Side-chain replacements in a minibinder for a DUF5666 protein

The target is a DUF5666 domain-containing protein from unclassified candidate division NC10.

Target sequence: MQTSRQVMGMVTSVDLEAGHVRVKEDDASFCTLCCGGETHIFGEEEPLVLGGLQPGDYVRSECVTAEDGRLVASKIVLLRPAWRILESPEM

Starting binder sequence: SPEARRRKLLRLFERVKEAAARVAAGDARAFDAVIAEFGDDPELGRFLRKLKELVENAFAGPTSAAQRRAYGRHLTSLGRRFVRLHIARLSQ

The two are predicted to dock like this:
């Protein structure tokens, strides 16, 4: 049984060998996105490869929950690159 | 004075580079000493606490040596951009 899910949050790690992207969601929970050749990653202005994601990037992902419970990402959109944390206003 | 601020920013960058190297070596608490040195400065403290949070989040799960090295390069890059931005602001 597969269910569709959106994941939105901050990238905390990228494992290129495993194809995993760990994300800290807004509620402070962590999840792992399983990425493969079918995963489409969109940067700010052009497509990215998995290695183009960095810790601190804020992303939104479209995922399917696989039969074994893994989140398989079909799409990852870079909403805010990590370096823009330098531009955050005081709050 | 602007000269004193520039010197402080350059020292901050040196400490960020050193801390980034420690992160690459697996030290999840590498930024604690940098925060102790600069943390009472509002702008520098906010930046350093954001860096500390990134490191804590990364080390919350397993990390490989290759990932830790990439984290070090990324942290150095963030430090460089921060310092360049703030030094440029001194001339405005």
């Amino acid at each position: 049984m597969q269910t569709s899910r959106q994941v939105m949050g901050m990238v905390t790690s990228v494992d290129l060998e495993a194809g995993h992207v760990r994300v800290k969601e807004d509620d402070a929970s962590f999840c792992t996105l399983c990425c493969g050749g079918e995963t489409h990653i969109f940067g700010e202005e052009e497509p990215l490869v998995l290695g183009g994601l960095q810790p601190g990037d804020y992303v939104r992902s479209e995922c399917v929950t696989a039969e074994d419970g893994r989140l398989v990402a079909s799409k990852i959109v870079l909403l805010r690159p990590a370096w823009r944390i330098l531009e955050s206003p005081e709050m | 004075s602007p000269e004193a601020r520039r010197r402080k920013l350059l020292r901050l960058f040196e400490r960020v580079k050193e801390a980034a190297a420690r992160v690459a070596a697996g030290d999840a608490r590498a930024f604690d000493a940098v925060i102790a040195e600069f943390g009472d400065d509002p702008e520098l403290g906010r930046f350093l606490r954001k860096l500390k949070e990134l490191v804590e989040n990364a080390f919350a799960g397993p990390t490989s040596a290759a990932q830790r090295r990439a984290y070090g390069r990324h942290l150095t890059s963030l430090g460089r951009r921060f310092v360049r931005l703030h030094i440029a602001r001194l001339s405005q």

All structures and outcomes here are computed predictions, and none has been measured.

Q: Is the binder predicted to bind worse than the starting design after Arg46Glu and Lys50Leu?

A: Yes, far worse, so both are dropped. In the binder's third helix, Arg46 forms a salt bridge with target Glu90, and Lys50 hydrogen-bonds to the backbone of target Ile85. The variant cannot be placed reliably on the target. Glutamate may repel Glu90, and a leucine side chain cannot donate a hydrogen bond, but their effects are not separated.

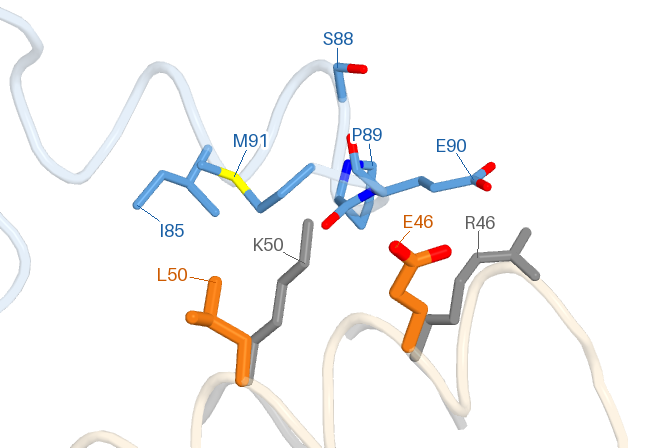
Lys50Leu and Arg46Glu near target Ile85 and Glu90, with old side chains gray, new ones orange and target residues blue. Throughout, dashed lines are the polar contacts of just the one model drawn; the text goes by what most predictions agree on, which may be fewer bonds.

Q: How would Ala28Pro, Glu43Leu and Asn57Asp change the binder's engagement with the target?

A: They strengthen predicted engagement, and all three are carried forward. Asn57, in the third helix, rests against target Thr12 and hydrogen-bonds to target Lys24. Aspartate forms a salt bridge with that lysine and also reaches target Phe30, although binder Lys50 loses its hydrogen bond. Binder positions 28, in a loop, and 43, in the third helix, make no lasting contact here. The charge pair is therefore the likeliest contributor, though it is not tested alone.

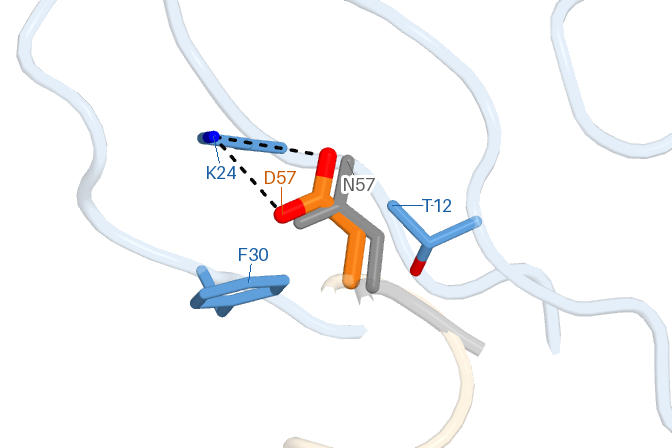
Asn57Asp with target Thr12, Lys24 and Phe30.

Q: Will Arg89Asp let the binder engage the target more strongly than the best design so far?

A: No, it is predicted to engage about as strongly, and Arg89 stays. Neither side chain at this fourth-helix position holds a contact with the target, which may be why reversing the charge matters so little.

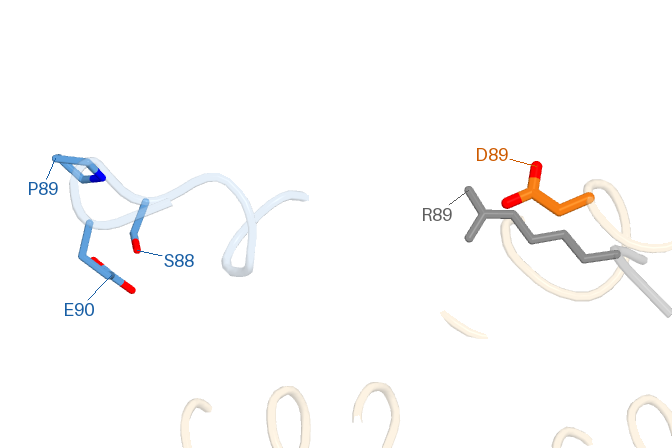
Arg89Asp with target Ser88, Pro89 and Glu90.

Q: With Leu51Ile, Pro62Val and Arg81Lys, does the binder become less sticky toward the target?

A: Yes, it is predicted to be less sticky, and the design is set aside. Lys81, in the fourth helix, lies against target Trp83 as arginine does. Third-helix position 51 and loop position 62 have no persistent contact before or after. Elsewhere, binder Gln67 loses its hydrogen bond to the backbone of target Val14, while binder Arg46 and Leu54 gain contact with target Pro89 and Gly56, respectively. These mixed changes single out no cause.

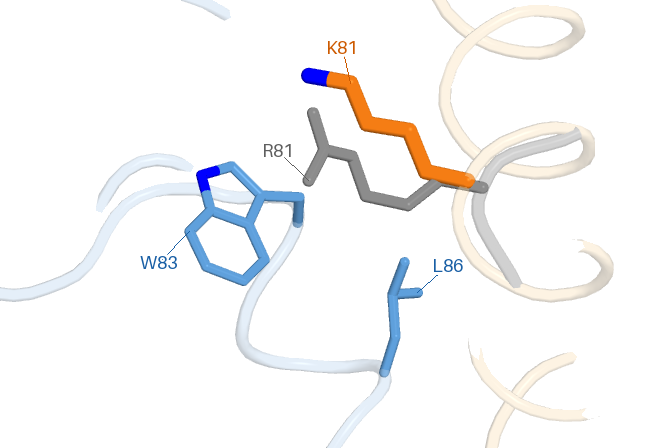
Arg81Lys with target Trp83 and Leu86.

Q: Is the binder expected to bind worse after Phe47Tyr than the best design so far?

A: No, it is expected to bind better, and Tyr47 is kept. Phenylalanine at this third-helix site touches target Leu86, whereas tyrosine touches Ile85 as well. The binder shifts, bringing its Arg46 against target Leu86 and its Leu54 against target Gly56, while its Gln67 gives up the bond to target Val14. Broader coverage of the hydrophobic Ile85 and Leu86 patch plausibly explains the gain.

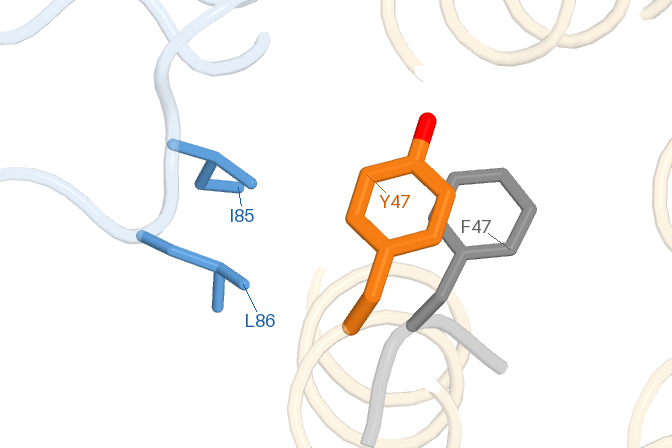
Phe47Tyr with target Ile85 and Leu86.

Q: How would Gly39Ala change engagement with the target?

A: It leaves modelled engagement essentially unchanged and is not retained. This binder loop position makes no regular contact with the target, with or without the added methyl group.

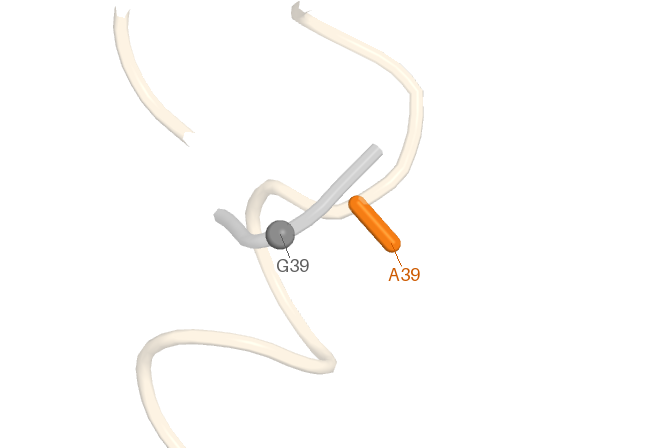
Gly39Ala, with no target residue near enough to draw.

Q: Will Leu85Lys let the binder engage more strongly?

A: No, about as strongly in the prediction, so it is not adopted here. Binder Leu85, in the fourth helix, only grazes target Trp83, while lysine forms a salt bridge with target Glu87. A new charge pair need not bring a net gain, perhaps because both partners must shed some water to form it.

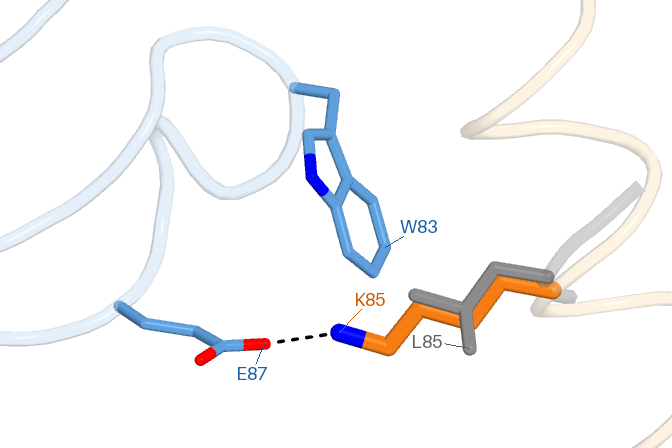
Leu85Lys with target Trp83 and Glu87.

Q: Does the Tyr71Leu variant become less sticky toward the target?

A: No, it is computed to be stickier and becomes the best design so far. Both side chains sit against target Pro55 from the fourth helix, but with leucine the binder settles differently. Its Gln67 regains the hydrogen bond to target Val14, its Ala60 meets target Phe30, and its Lys50 moves from target Ile85 to Leu86. Binder Arg46 leaves target Leu86, and binder Tyr47 leaves target Ile85. The smaller hydrophobic residue may allow a better overall fit.

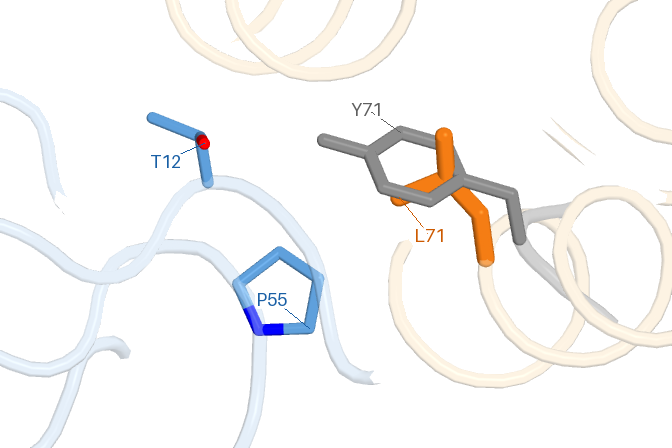
Tyr71Leu with target Thr12 and Pro55.

Q: Is predicted binding worse after Glu53Gln, Leu78Lys and Phe82Met?

A: Yes, far worse, and none is kept. Binder Glu53, in the third helix, forms a salt bridge with target Lys24. In the fourth helix, Leu78 nestles against target Ala82, Trp83 and Leu86, while Phe82 brushes target Leu86 and Glu87. No dependable bound arrangement emerges for the variant. Putting a charge into that hydrophobic patch is a likely cost, but neutralizing Glu53 or replacing Phe82 could contribute.

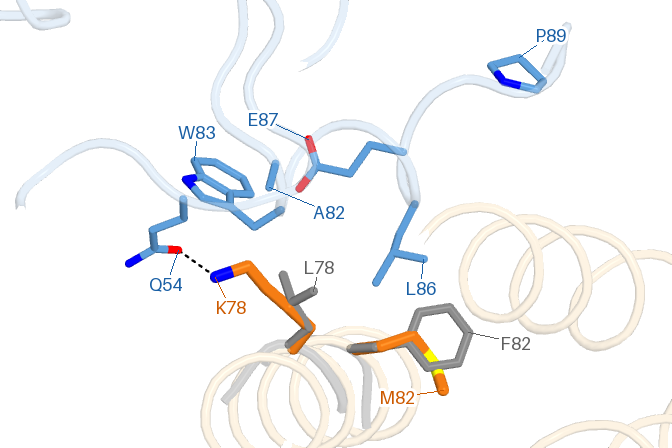
Leu78Lys and Phe82Met with target Ala82, Trp83, Leu86 and Glu87.

Q: How would Tyr47Asp, Leu51Tyr and Leu78Lys change engagement?

A: They greatly weaken predicted engagement and are discarded. All three original binder residues touch target Leu86, though third-helix Leu51 does so only lightly. The variant's placement is too uncertain to read contacts from. Surrounding a nonpolar residue with charges and a bulkier ring probably spoils the fit. Leu78Lys is again suspect, but is not isolated.

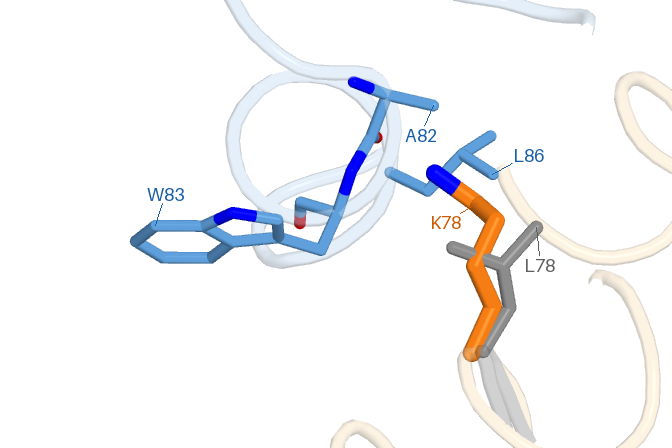
Leu78Lys, laid onto the earlier design's pose, with target Ala82, Trp83 and Leu86.

Q: Will Leu78Tyr and Phe82Arg let the binder engage more strongly?

A: No, it is predicted to engage far less strongly, and both are rejected. Tyr78 hydrogen-bonds to target Gln54 and the backbone of target Pro55, and still touches target Ala82 and Leu86, but no longer Trp83. Arg82 only skims target Leu86, Glu87 and Ser88. Binder His74 loses its own bond to Pro55, and binder Lys50 parts from Leu86. The new polar contacts apparently fail to repay what is lost, though either replacement could be responsible.

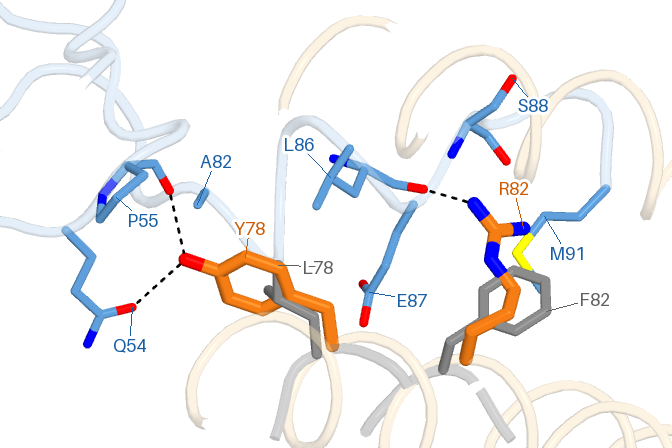
Leu78Tyr and Phe82Arg with target Gln54, Pro55, Ala82, Leu86 and Glu87.

Q: With His74Leu, does the binder become less sticky?

A: Yes, it is modelled as less sticky, so His74 stays. From the fourth helix, either residue lies against target Gln54 and Pro55, but only histidine hydrogen-bonds to the Pro55 backbone. Since the packing survives, the missing bond is the probable cost.

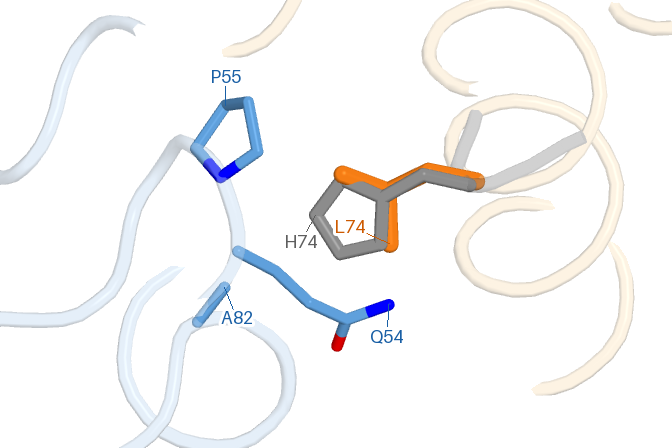
His74Leu with target Gln54, Pro55 and Ala82.

Q: Is the binder predicted to bind worse after Leu85Phe than the best design so far?

A: No, about the same, and the replacement is not taken up. Binder Leu85 now leans on target Glu87, and phenylalanine does likewise, while binder Glu53 loses its salt bridge to target Lys24. A larger nonpolar group seems to offer little to an acidic neighbour.

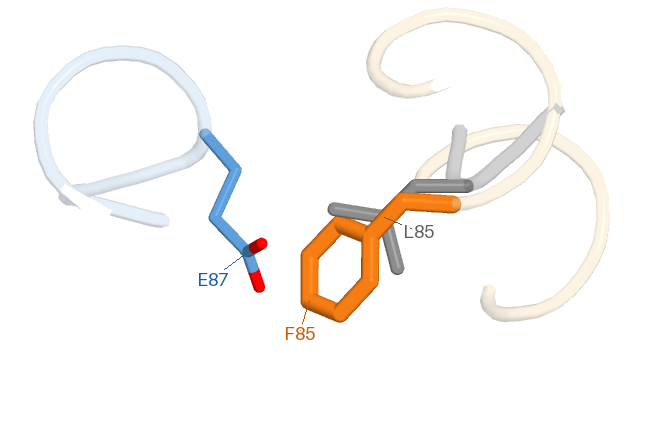
Leu85Phe with target Glu87.

Q: How would Leu54Gln change the binder's engagement?

A: It sharply weakens computed engagement, and Leu54 remains. This third-helix leucine covers target Pro55 and Gly56, whereas glutamine keeps only Gly56. Binder Ala60 also loses target Phe30, and new contacts from binder Lys50 to target Met91 and binder Phe82 to target Leu86 do not compensate. The site appears to need a nonpolar side chain, as an amide is costly to bury without a hydrogen-bond partner.

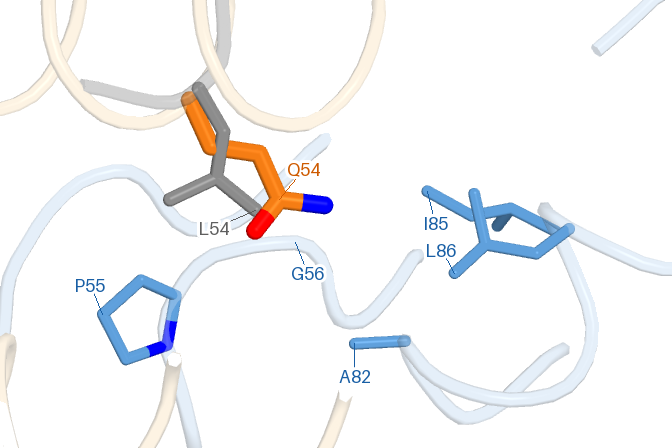
Leu54Gln with target Pro55, Gly56, Ala82, Ile85 and Leu86.

Q: Will Leu43His and Asp57Gln let the binder engage more strongly?

A: No, far less strongly by prediction, and neither is carried forward. Binder Leu43 by now touches target Pro89, a contact histidine does not hold. Gln57 lies against target Met10, Thr12 and Lys24, but lacks aspartate's salt bridge to Lys24 and its contact with target Phe30. This fits a preference for negative charge at position 57, although position 43 again changes alongside it.

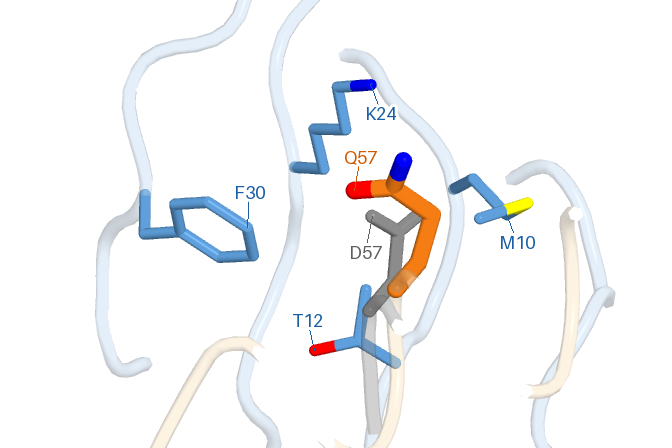
Asp57Gln with target Met10, Thr12, Lys24 and Phe30.

Q: With Leu85Lys and His86Gln, does the binder become less sticky?

A: No, it is predicted to become stickier, and both fourth-helix replacements are kept. Lys85 turns a packing contact with target Glu87 into a salt bridge. Gln86 gives up histidine's hydrogen bond to the Glu87 backbone and finds no stable partner on the target, while binder Asp57 loses contact with target Phe30. Leu85Lys alone makes little difference in the earlier design, so the gain may depend on Gln86 or on the shift that accompanies Tyr71Leu. The contacts do not settle which.

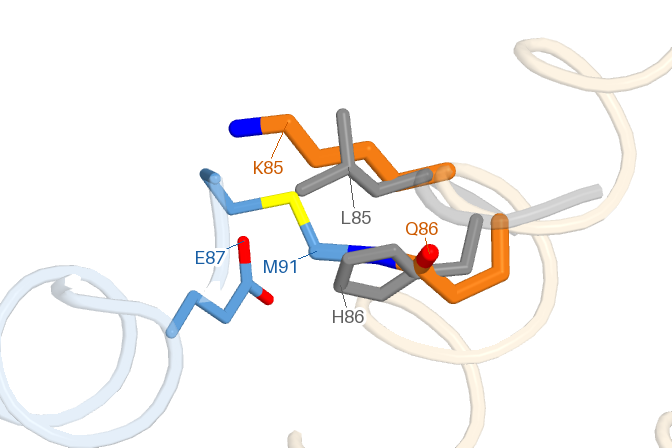
Leu85Lys and His86Gln with target Glu87 and Met91.

The best design overall carries Ala28Pro, Glu43Leu, Phe47Tyr, Asn57Asp, Tyr71Leu, Leu85Lys and His86Gln. It has a confidently modelled interface and is predicted to bind far better than the starting design.

Final binder sequence: SPEARRRKLLRLFERVKEAAARVAAGDPRAFDAVIAEFGDDPLLGRYLRKLKELVEDAFAGPTSAAQRRALGRHLTSLGRRFVRKQIARLSQ

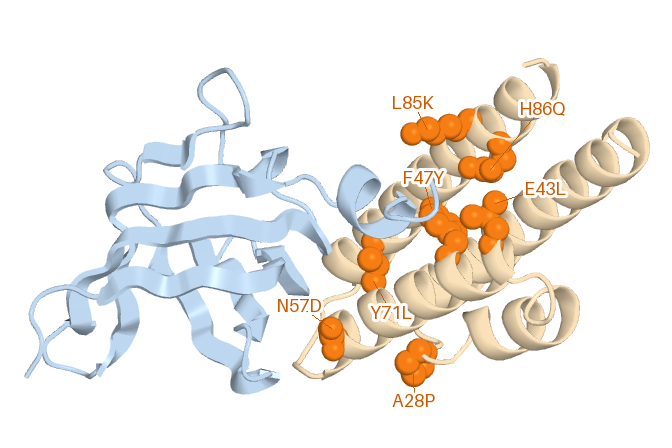
The whole final complex, with the target pale blue, the binder pale orange and side chains that differ from the start as orange spheres.

The predictions favor a hydrophobic centre presented by the binder's third and fourth helices. Binder Leu78 meets target Ala82, Trp83 and Leu86, with binder Tyr47 and Leu51 also on Leu86. Binder Leu54 and Leu71 cover target Pro55. Single replacements support leucine over glutamine at 54, leucine over tyrosine at 71, and tyrosine over phenylalanine at 47. The case for Leu78 rests on combined changes.

Around that centre, they favor matched charges: binder Glu53 and Asp57 beside target Lys24, and binder Arg81 and Lys85 beside target Glu87. Binder Lys50, Gln67 and His74 supply hydrogen bonds to the target backbone, with His74 the most directly supported. The replacements at binder positions 39 and 89, which lack target contacts, change little. The predictions argue against polar or charged residues in the hydrophobic centre, against losing the His74 bond and, less certainly, against removing the acids facing target Lys24 or placing one opposite target Glu90.